# Editing a minibinder against a bacterial HNH protein

The target was a bacterial HNH domain-containing protein, possibly just one domain of it.

Target sequence: MNKLAKLRIQSAIAQQGCCFYCGLKMIEPTLPELSQSSAPTRWRKFLRCTAEHLTARQQQGRDVAPNIVAACWWCNSRRHRGREEKAPDSLRYRQRVQSLMKKGCWHPAGRLVVDLHANHSR

Its site combined aromatic side chains (W43, F46, W73 and W74) with basic ones (R42, K45, R48, R78, R81, R83 and R111) and a loop running from G104 to P108. The binder was a helical miniprotein of 63 residues.

Starting binder: RNFEFYKKYSKEELYEFAKKMLEALDNGDDSFFDDDDDEDGEYYWDMFMYMYDNFHELFLELL

Folding the sequences together gives this model.
Amino acid sequence: MNKLAKLRIQSAIAQQGCCFYCGLKMIEPTLPELSQSSAPTRWRKFLRCTAEHLTARQQQGRDVAPNIVAACWWCNSRRHRGREEKAPDSLRYRQRVQSLMKKGCWHPAGRLVVDLHANHSR
Amino acid sequence: RNFEFYKKYSKEELYEFAKKMLEALDNGDDSFFDDDDDEDGEYYWDMFMYMYDNFHELFLELL
Repeated sequence: MNKLAKLRIQSAIAQQGCCFYCGLKMIEPTLPELSQSSAPTRWRKFLRCTAEHLTARQQQGRDVAPNIVAACWWCNSRRHRGREEKAPDSLRYRQRVQSLMKKGCWHPAGRLVVDLHANHSR
Repeated sequence: RNFEFYKKYSKEELYEFAKKMLEALDNGDDSFFDDDDDEDGEYYWDMFMYMYDNFHELFLELL
């Protein structure tokens, strides 16, 4: 397992399997507790666990533990993909994502998230 | 990717693209949408996200 994959797994464990941004339970095949999902098949791609760079590689972000969190594919892609400019600041992005998740307006699987507290009980 | 060419498509065309993407995902087939496969795969993901952002009511009909 390469360095970035190890950082992804370590972050996912520390985050109790929940996406750093939207809080939805992710799918991570290498972790037994996260290898299966009750989510509809159509959303599983969007829930796949990814290594998220807090400072993007385009902005000289490195593959090191302080810069890597676990984020679902949807949140990672929306932050970086299709952007002609720098990715938005990670903390501002997180705030925006969480605000939209409360309205059910962010993640396609988020329409089923009536009780986000089950994923974010703290 | 550049979103400008996505604006050429009608809502009906975007609806059919999203429907095909959801049908593939329903069958567990996400290879069509991998952005590292070819330009077409990345194109469909960008189109899906564009529709999700800009045509929310239409997208809700697909859910």

All structures and outcomes here were computed, and no binding was measured. Each trial applied its edits to the incumbent, the best design up to that point.

## The first helix and the surface around W73

Trial 1 made L22A and L25F in the binder's first helix. L22 had rested against target R42 and W43, and L25 against R42, K45 and F46. Computed binding went down, and the starting design stayed. The variant could not be placed reliably, so its contacts were unknown, but shrinking one leucine while enlarging its neighbour may have spoiled the fit.

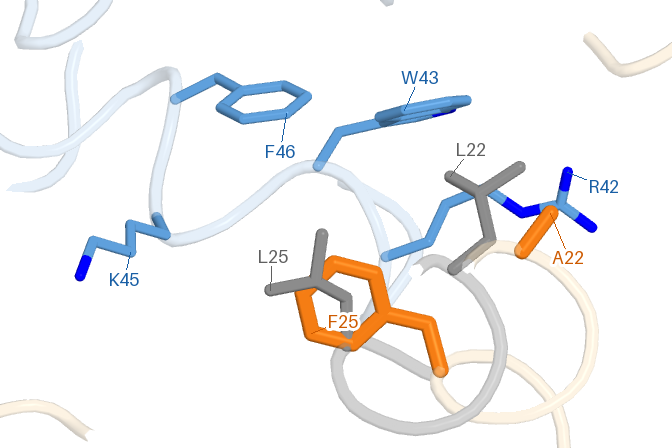
L22A and L25F near target R42, W43, K45 and F46, with old side chains gray, new ones orange and target residues blue. Dashes in these pictures mark polar contacts in a single prediction; the discussion ignores those that don't recur across predictions.

Trial 2 combined D35E, W45Y and L63M. The binder's loop residue D35 had no regular partner, W45 in the second helix touched target K45, F46, W73 and R81, and the terminal L63 touched W43 and R111. The edits were predicted to stabilize the complex, and all were kept. Y45 lay against target W73, S77 and R81 and hydrogen-bonded to S77, M63 met W43 and P108, and E35 remained free. Binder F33 gained target F46 and W73, perhaps using room the tryptophan had vacated, although binder D46 lost its salt bridge to R81. No single edit could be credited.

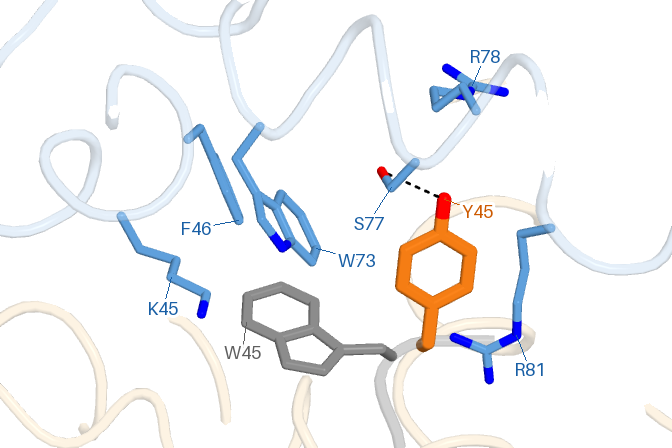
W45Y among target K45, F46, W73, S77 and R81.

Trial 3 introduced D30E, at a loop residue touching target K45, and Y45T, which removed the ring lying against W73, S77 and R81. Computed binding rose, making this the incumbent. E30 kept K45 and formed a salt bridge with target R48, plausibly through its extra reach. T45 still touched W73 and R81, while binder M49 gained both and D46 recovered its bridge. A smaller residue may have let the helix settle closer, outweighing losses that included the S77 hydrogen bond.

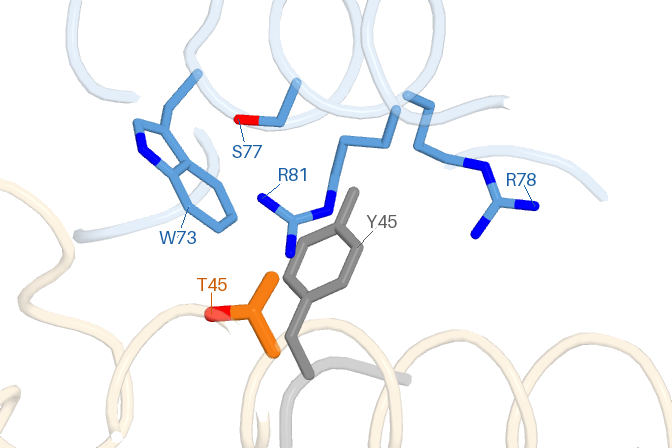
Y45T beside target W73, S77, R78 and R81.

## The second helix and the surface around W74

Trial 4 made F48Y and M49D in the second helix, where F48 contacted target F46 and W74, and M49 contacted W73, W74, R78 and R81. The pair was predicted to destabilize the complex severely and was dropped. No dependable binding arrangement emerged. Burying a hydroxyl and a carboxylate against aromatic rings would probably be costly, even with arginines nearby.

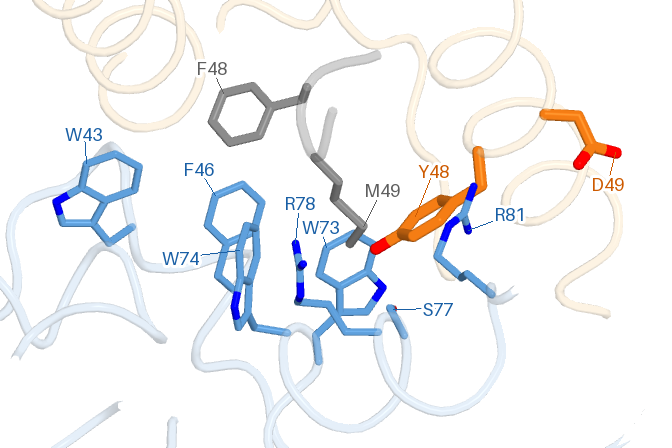
F48Y and M49D overlaid on the earlier design's pose, near target F46, W73, W74, R78 and R81.

Trial 5 paired D37K, at a loop position without a lasting contact, with Y52W, at a second-helix position touching target W74, W106 and P108. Computed binding went up, and both edits entered the incumbent. W52 retained those partners, added C105 and H107, and hydrogen-bonded to the backbone of C105 and W106. K37 found no partner, so the broader ring's fit against the target loop was the likelier cause, though it was not tested alone.

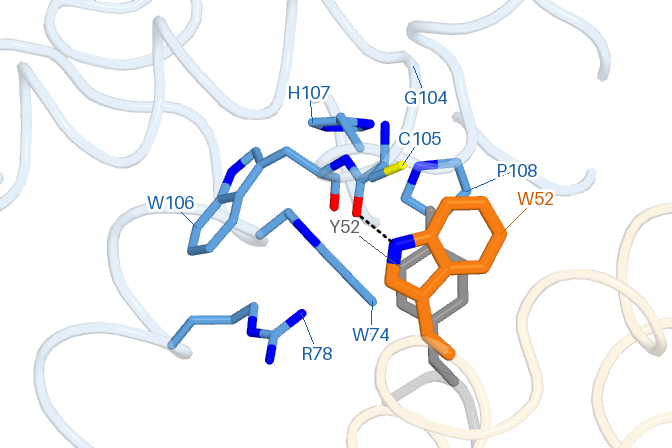
Y52W with target W74, R78 and the G104 to P108 loop.

## The loops and chain ends

Trial 6 made E42R, Y50F and L62A. Binder E42, in a loop, had a salt bridge to target R83, Y50 in the second helix had no steady partner, and the backbone of L62 in the third hydrogen-bonded to target R42. Computed binding fell, and the edits were discarded. The new arginine hydrogen-bonded with target R81 but brought positive charge close to R81 and R83. F50 stayed unengaged, A62 lost the hydrogen bond, and binder M63 left R111. Repulsion or a loosened chain end could have been responsible.

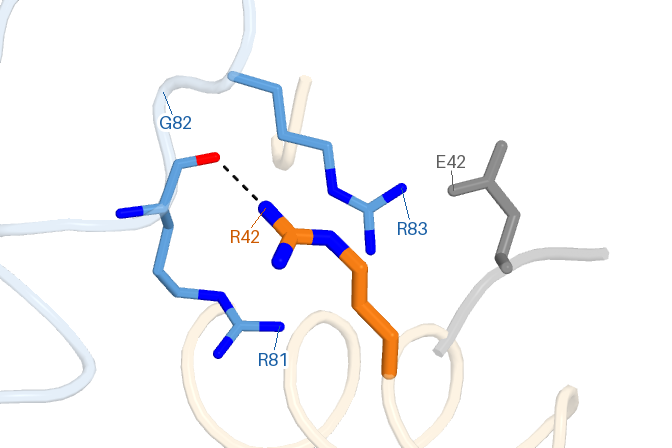
E42R near target R81, G82 and R83, with the old binder overlaid on the new pose.

Trial 7 again replaced the partner of target R83 through E42R, now with F17K and K20F at first-helix positions that made no regular contact. Computed binding was essentially unchanged, and the incumbent stayed. Neither helix residue engaged the target, while the arginine hydrogen-bonded to the backbone of R81, close to its like charge. The R83 bridge therefore looked dispensable.

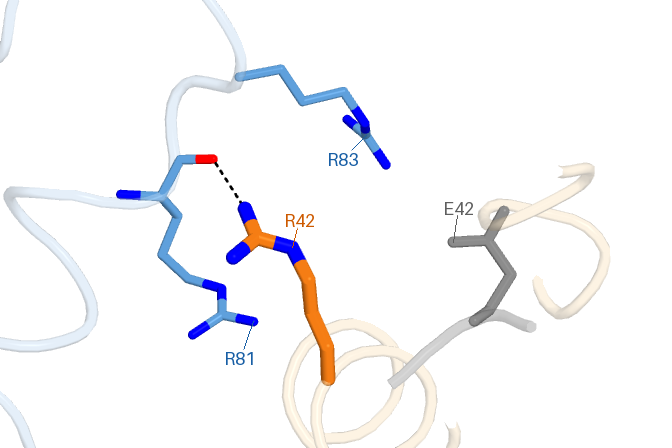
E42R beside target R81 and R83, with the old binder superposed on the new pose.

Trial 8 combined R1D, E30K and M63W. Binder R1 had touched target G82 and R83, E30 had bridged to K45 and R48, and M63 had lain against W43 and R111. Computed binding dropped sharply, and nothing was kept. The variant's position was too uncertain to assign contacts. A lysine facing two basic residues was a plausible liability, but either terminal edit could have contributed.

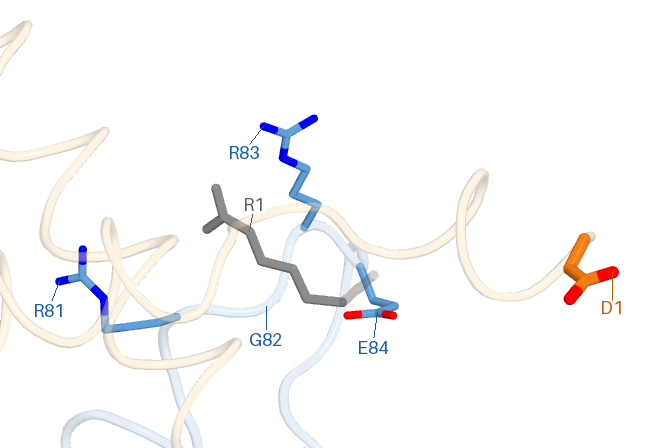
R1D placed on the earlier design's pose, beside target R81 to E84.

## The aromatic patch and its margins

Trial 9 made F48I, removing the ring that met target F46 and W74, and L60V, at a third-helix residue that grazed R111. These were predicted to destabilize the complex greatly, so the incumbent stood. I48 held only W74, V60 had no regular contact, and binder M63 lost R111. A shorter, branched side chain at 48 apparently could not span both target rings.

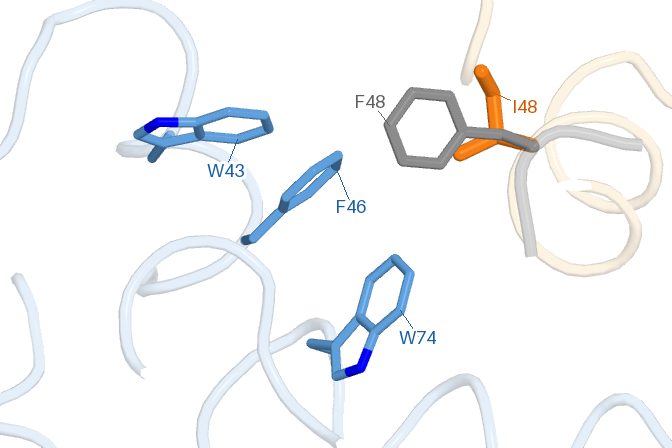
F48I with target W43, F46 and W74.

Trial 10 brought together R1K, F48L and H56Y. Binder R1 had contacted target G82 and R83, F48 the F46 and W74 pair, and H56, in the third helix, C105. Computed binding went down steeply, and the set was rejected. K1 disengaged, Y56 only brushed R111, and L48 kept F46 alone. Like isoleucine, leucine reached just one ring, although losses at all three positions might have mattered.

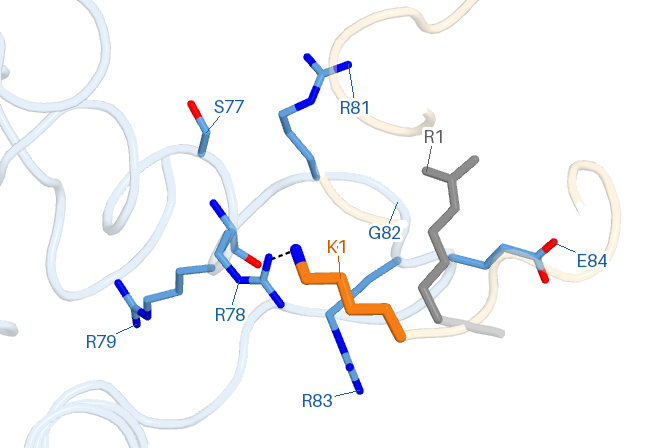
R1K near target R81, G82, R83 and E84.

Trial 11 coupled E42R, at the bridge to target R83, with M63L, at the terminus touching W43 and R111. The predicted stability of the complex stayed about level, and the incumbent was retained. The arginine sat near the positive charge of target R81, and L63 touched only W43. Contact with R111 seemed not to be essential.

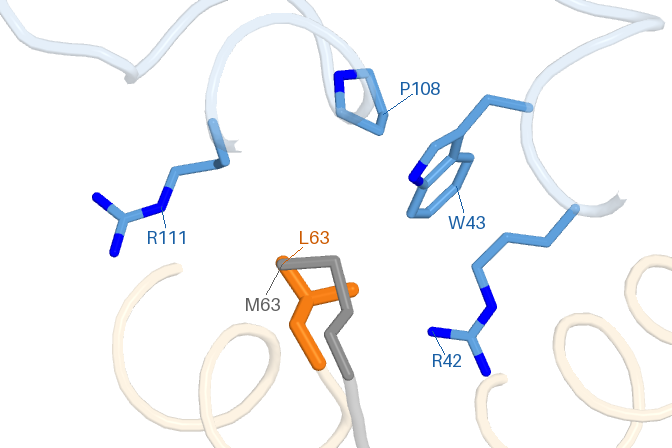
M63L among target R42, W43, P108 and R111.

## The basic residues and their aromatic neighbours

Trial 12 made Y43F, at a loop residue in glancing contact with target R81, and D53E, at the second helix's salt bridge to R78. A large fall in computed binding followed, and neither edit was kept. F43 had no lasting contact, while E53 preserved the bridge and also lay against R78. The contacts did not explain so large an effect from such conservative edits.

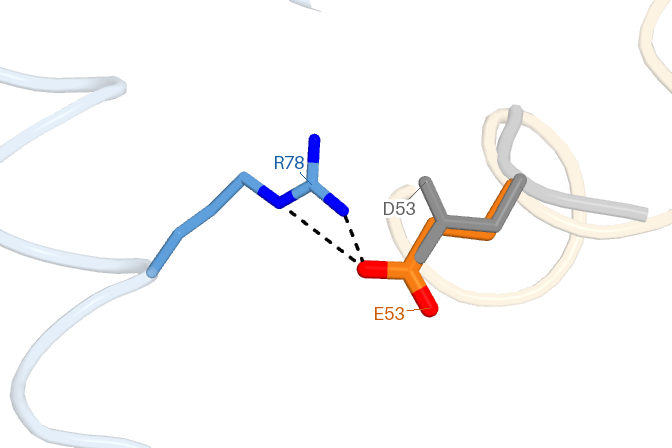
D53E beside target R78.

Trial 13 paired L22V with E30F. Binder L22 had touched target R42 and W43, and E30 had paired with K45 and R48. The edits were predicted to destabilize the complex markedly and were set aside. V22 no longer reached W43, and F30 leaned on K45 but could form neither salt bridge. Lost hydrophobic contact and lost charge pairing were both credible causes.

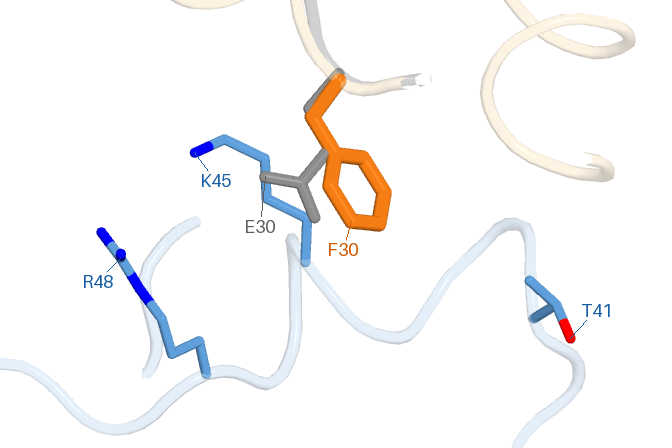
E30F with target T41, K45 and R48.

Trial 14 made R1K, at the terminus resting on target G82 and R83, and A18I, at a first-helix position with no regular partner. Computed binding declined, leaving the incumbent in place. Neither new residue engaged the target, and binder M63 lost R111. Lysine may have been a poor substitute for arginine's flat guanidinium group, or isoleucine may have disturbed the binder's own packing.

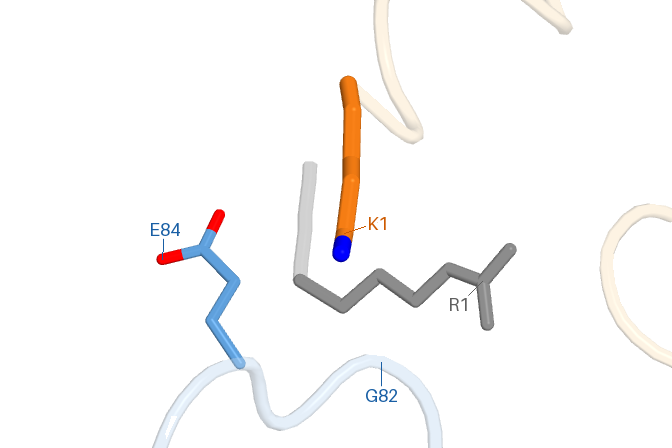
R1K near target G82 and E84, with the old binder overlaid on the new pose.

Trial 15 joined E42R, at the partner of target R83, to T45M, where threonine touched W73 and R81. This was predicted to destabilize the complex and was not carried forward. The arginine made no steady contact. M45 added target F46, but binder F33 lost F46 and W73, and L62 lost its hydrogen bond. Since E42R had been tolerated in other combinations, methionine displacing F33 was the more likely explanation.

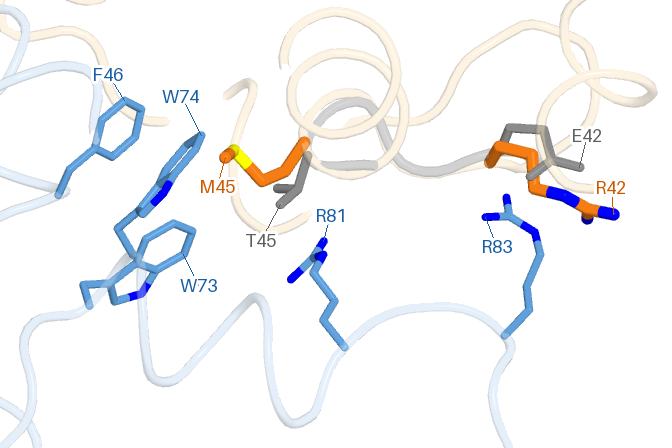
T45M and E42R among target F46, W73, W74, R81 and R83.

Trial 16 combined Y43F, at the residue skimming target R81, with F48S, at the ring spanning F46 and W74. Computed binding fell far below the incumbent's. F43 had no partner, S48 scarcely reached W74, and binder M49 lost W73 and R81. A small polar residue probably left the aromatic patch poorly covered, although Y43F, also present in trial 12, could have shared the blame.

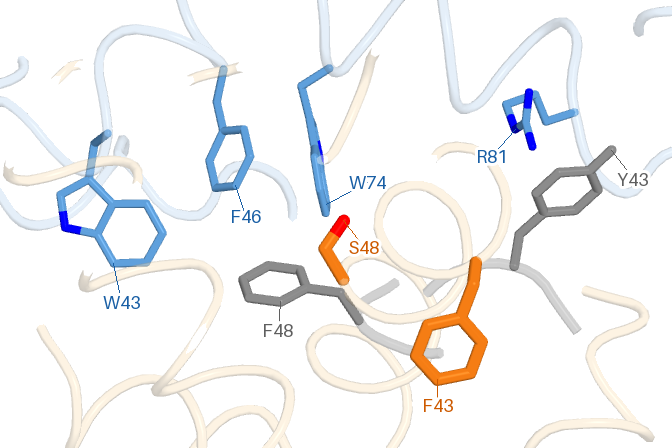
F48S and Y43F near target W43, F46, W74 and R81.

## The whole interface

The best design came from trial 5 and carried D30E, D35E, D37K, W45T, Y52W and L63M. Its computed binding was far above that of the start, and its interface was predicted with confidence.

Final binder: RNFEFYKKYSKEELYEFAKKMLEALDNGDESFFDEDKDEDGEYYTDMFMYMWDNFHELFLELM

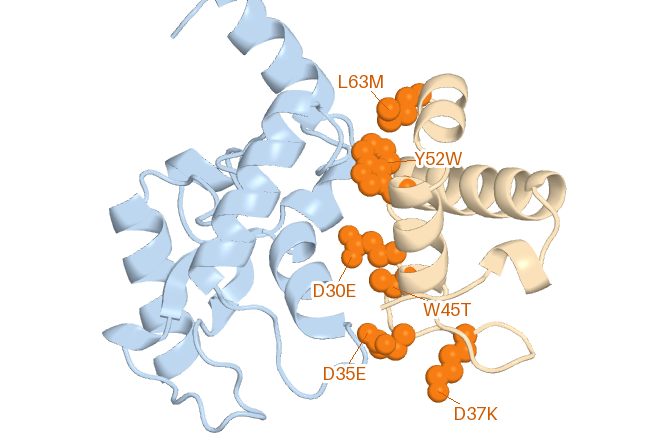
The final complex, with the target pale blue, the binder pale orange and side chains that differ from the start as orange spheres.

Because edits always came in groups, the preferences of individual positions remained inferences. The predictions favored a hydrophobic face on the binder's second helix: phenylalanine at 48 across target F46 and W74, methionine at 49 against W73 and W74, and tryptophan at 52 along the C105 to P108 loop. They also favored a compact threonine at 45, leaving room for binder F33, and leucines at 22 and 25 against the target helix bearing R42, W43 and F46.

Around that core, the favored design met the target's positive charges with acids: D26 to R42, E30 to K45 and R48, E35 and D46 to R81, and D53 to R78. Binder R1 and Y43 seemed worth retaining, whereas 42 and 63 allowed some variation. The predictions argued against smaller side chains at 22 or 48, polar replacements at 48 and 49, bulk at 45, a longer acid at 53, and loss of the negative charge at 30.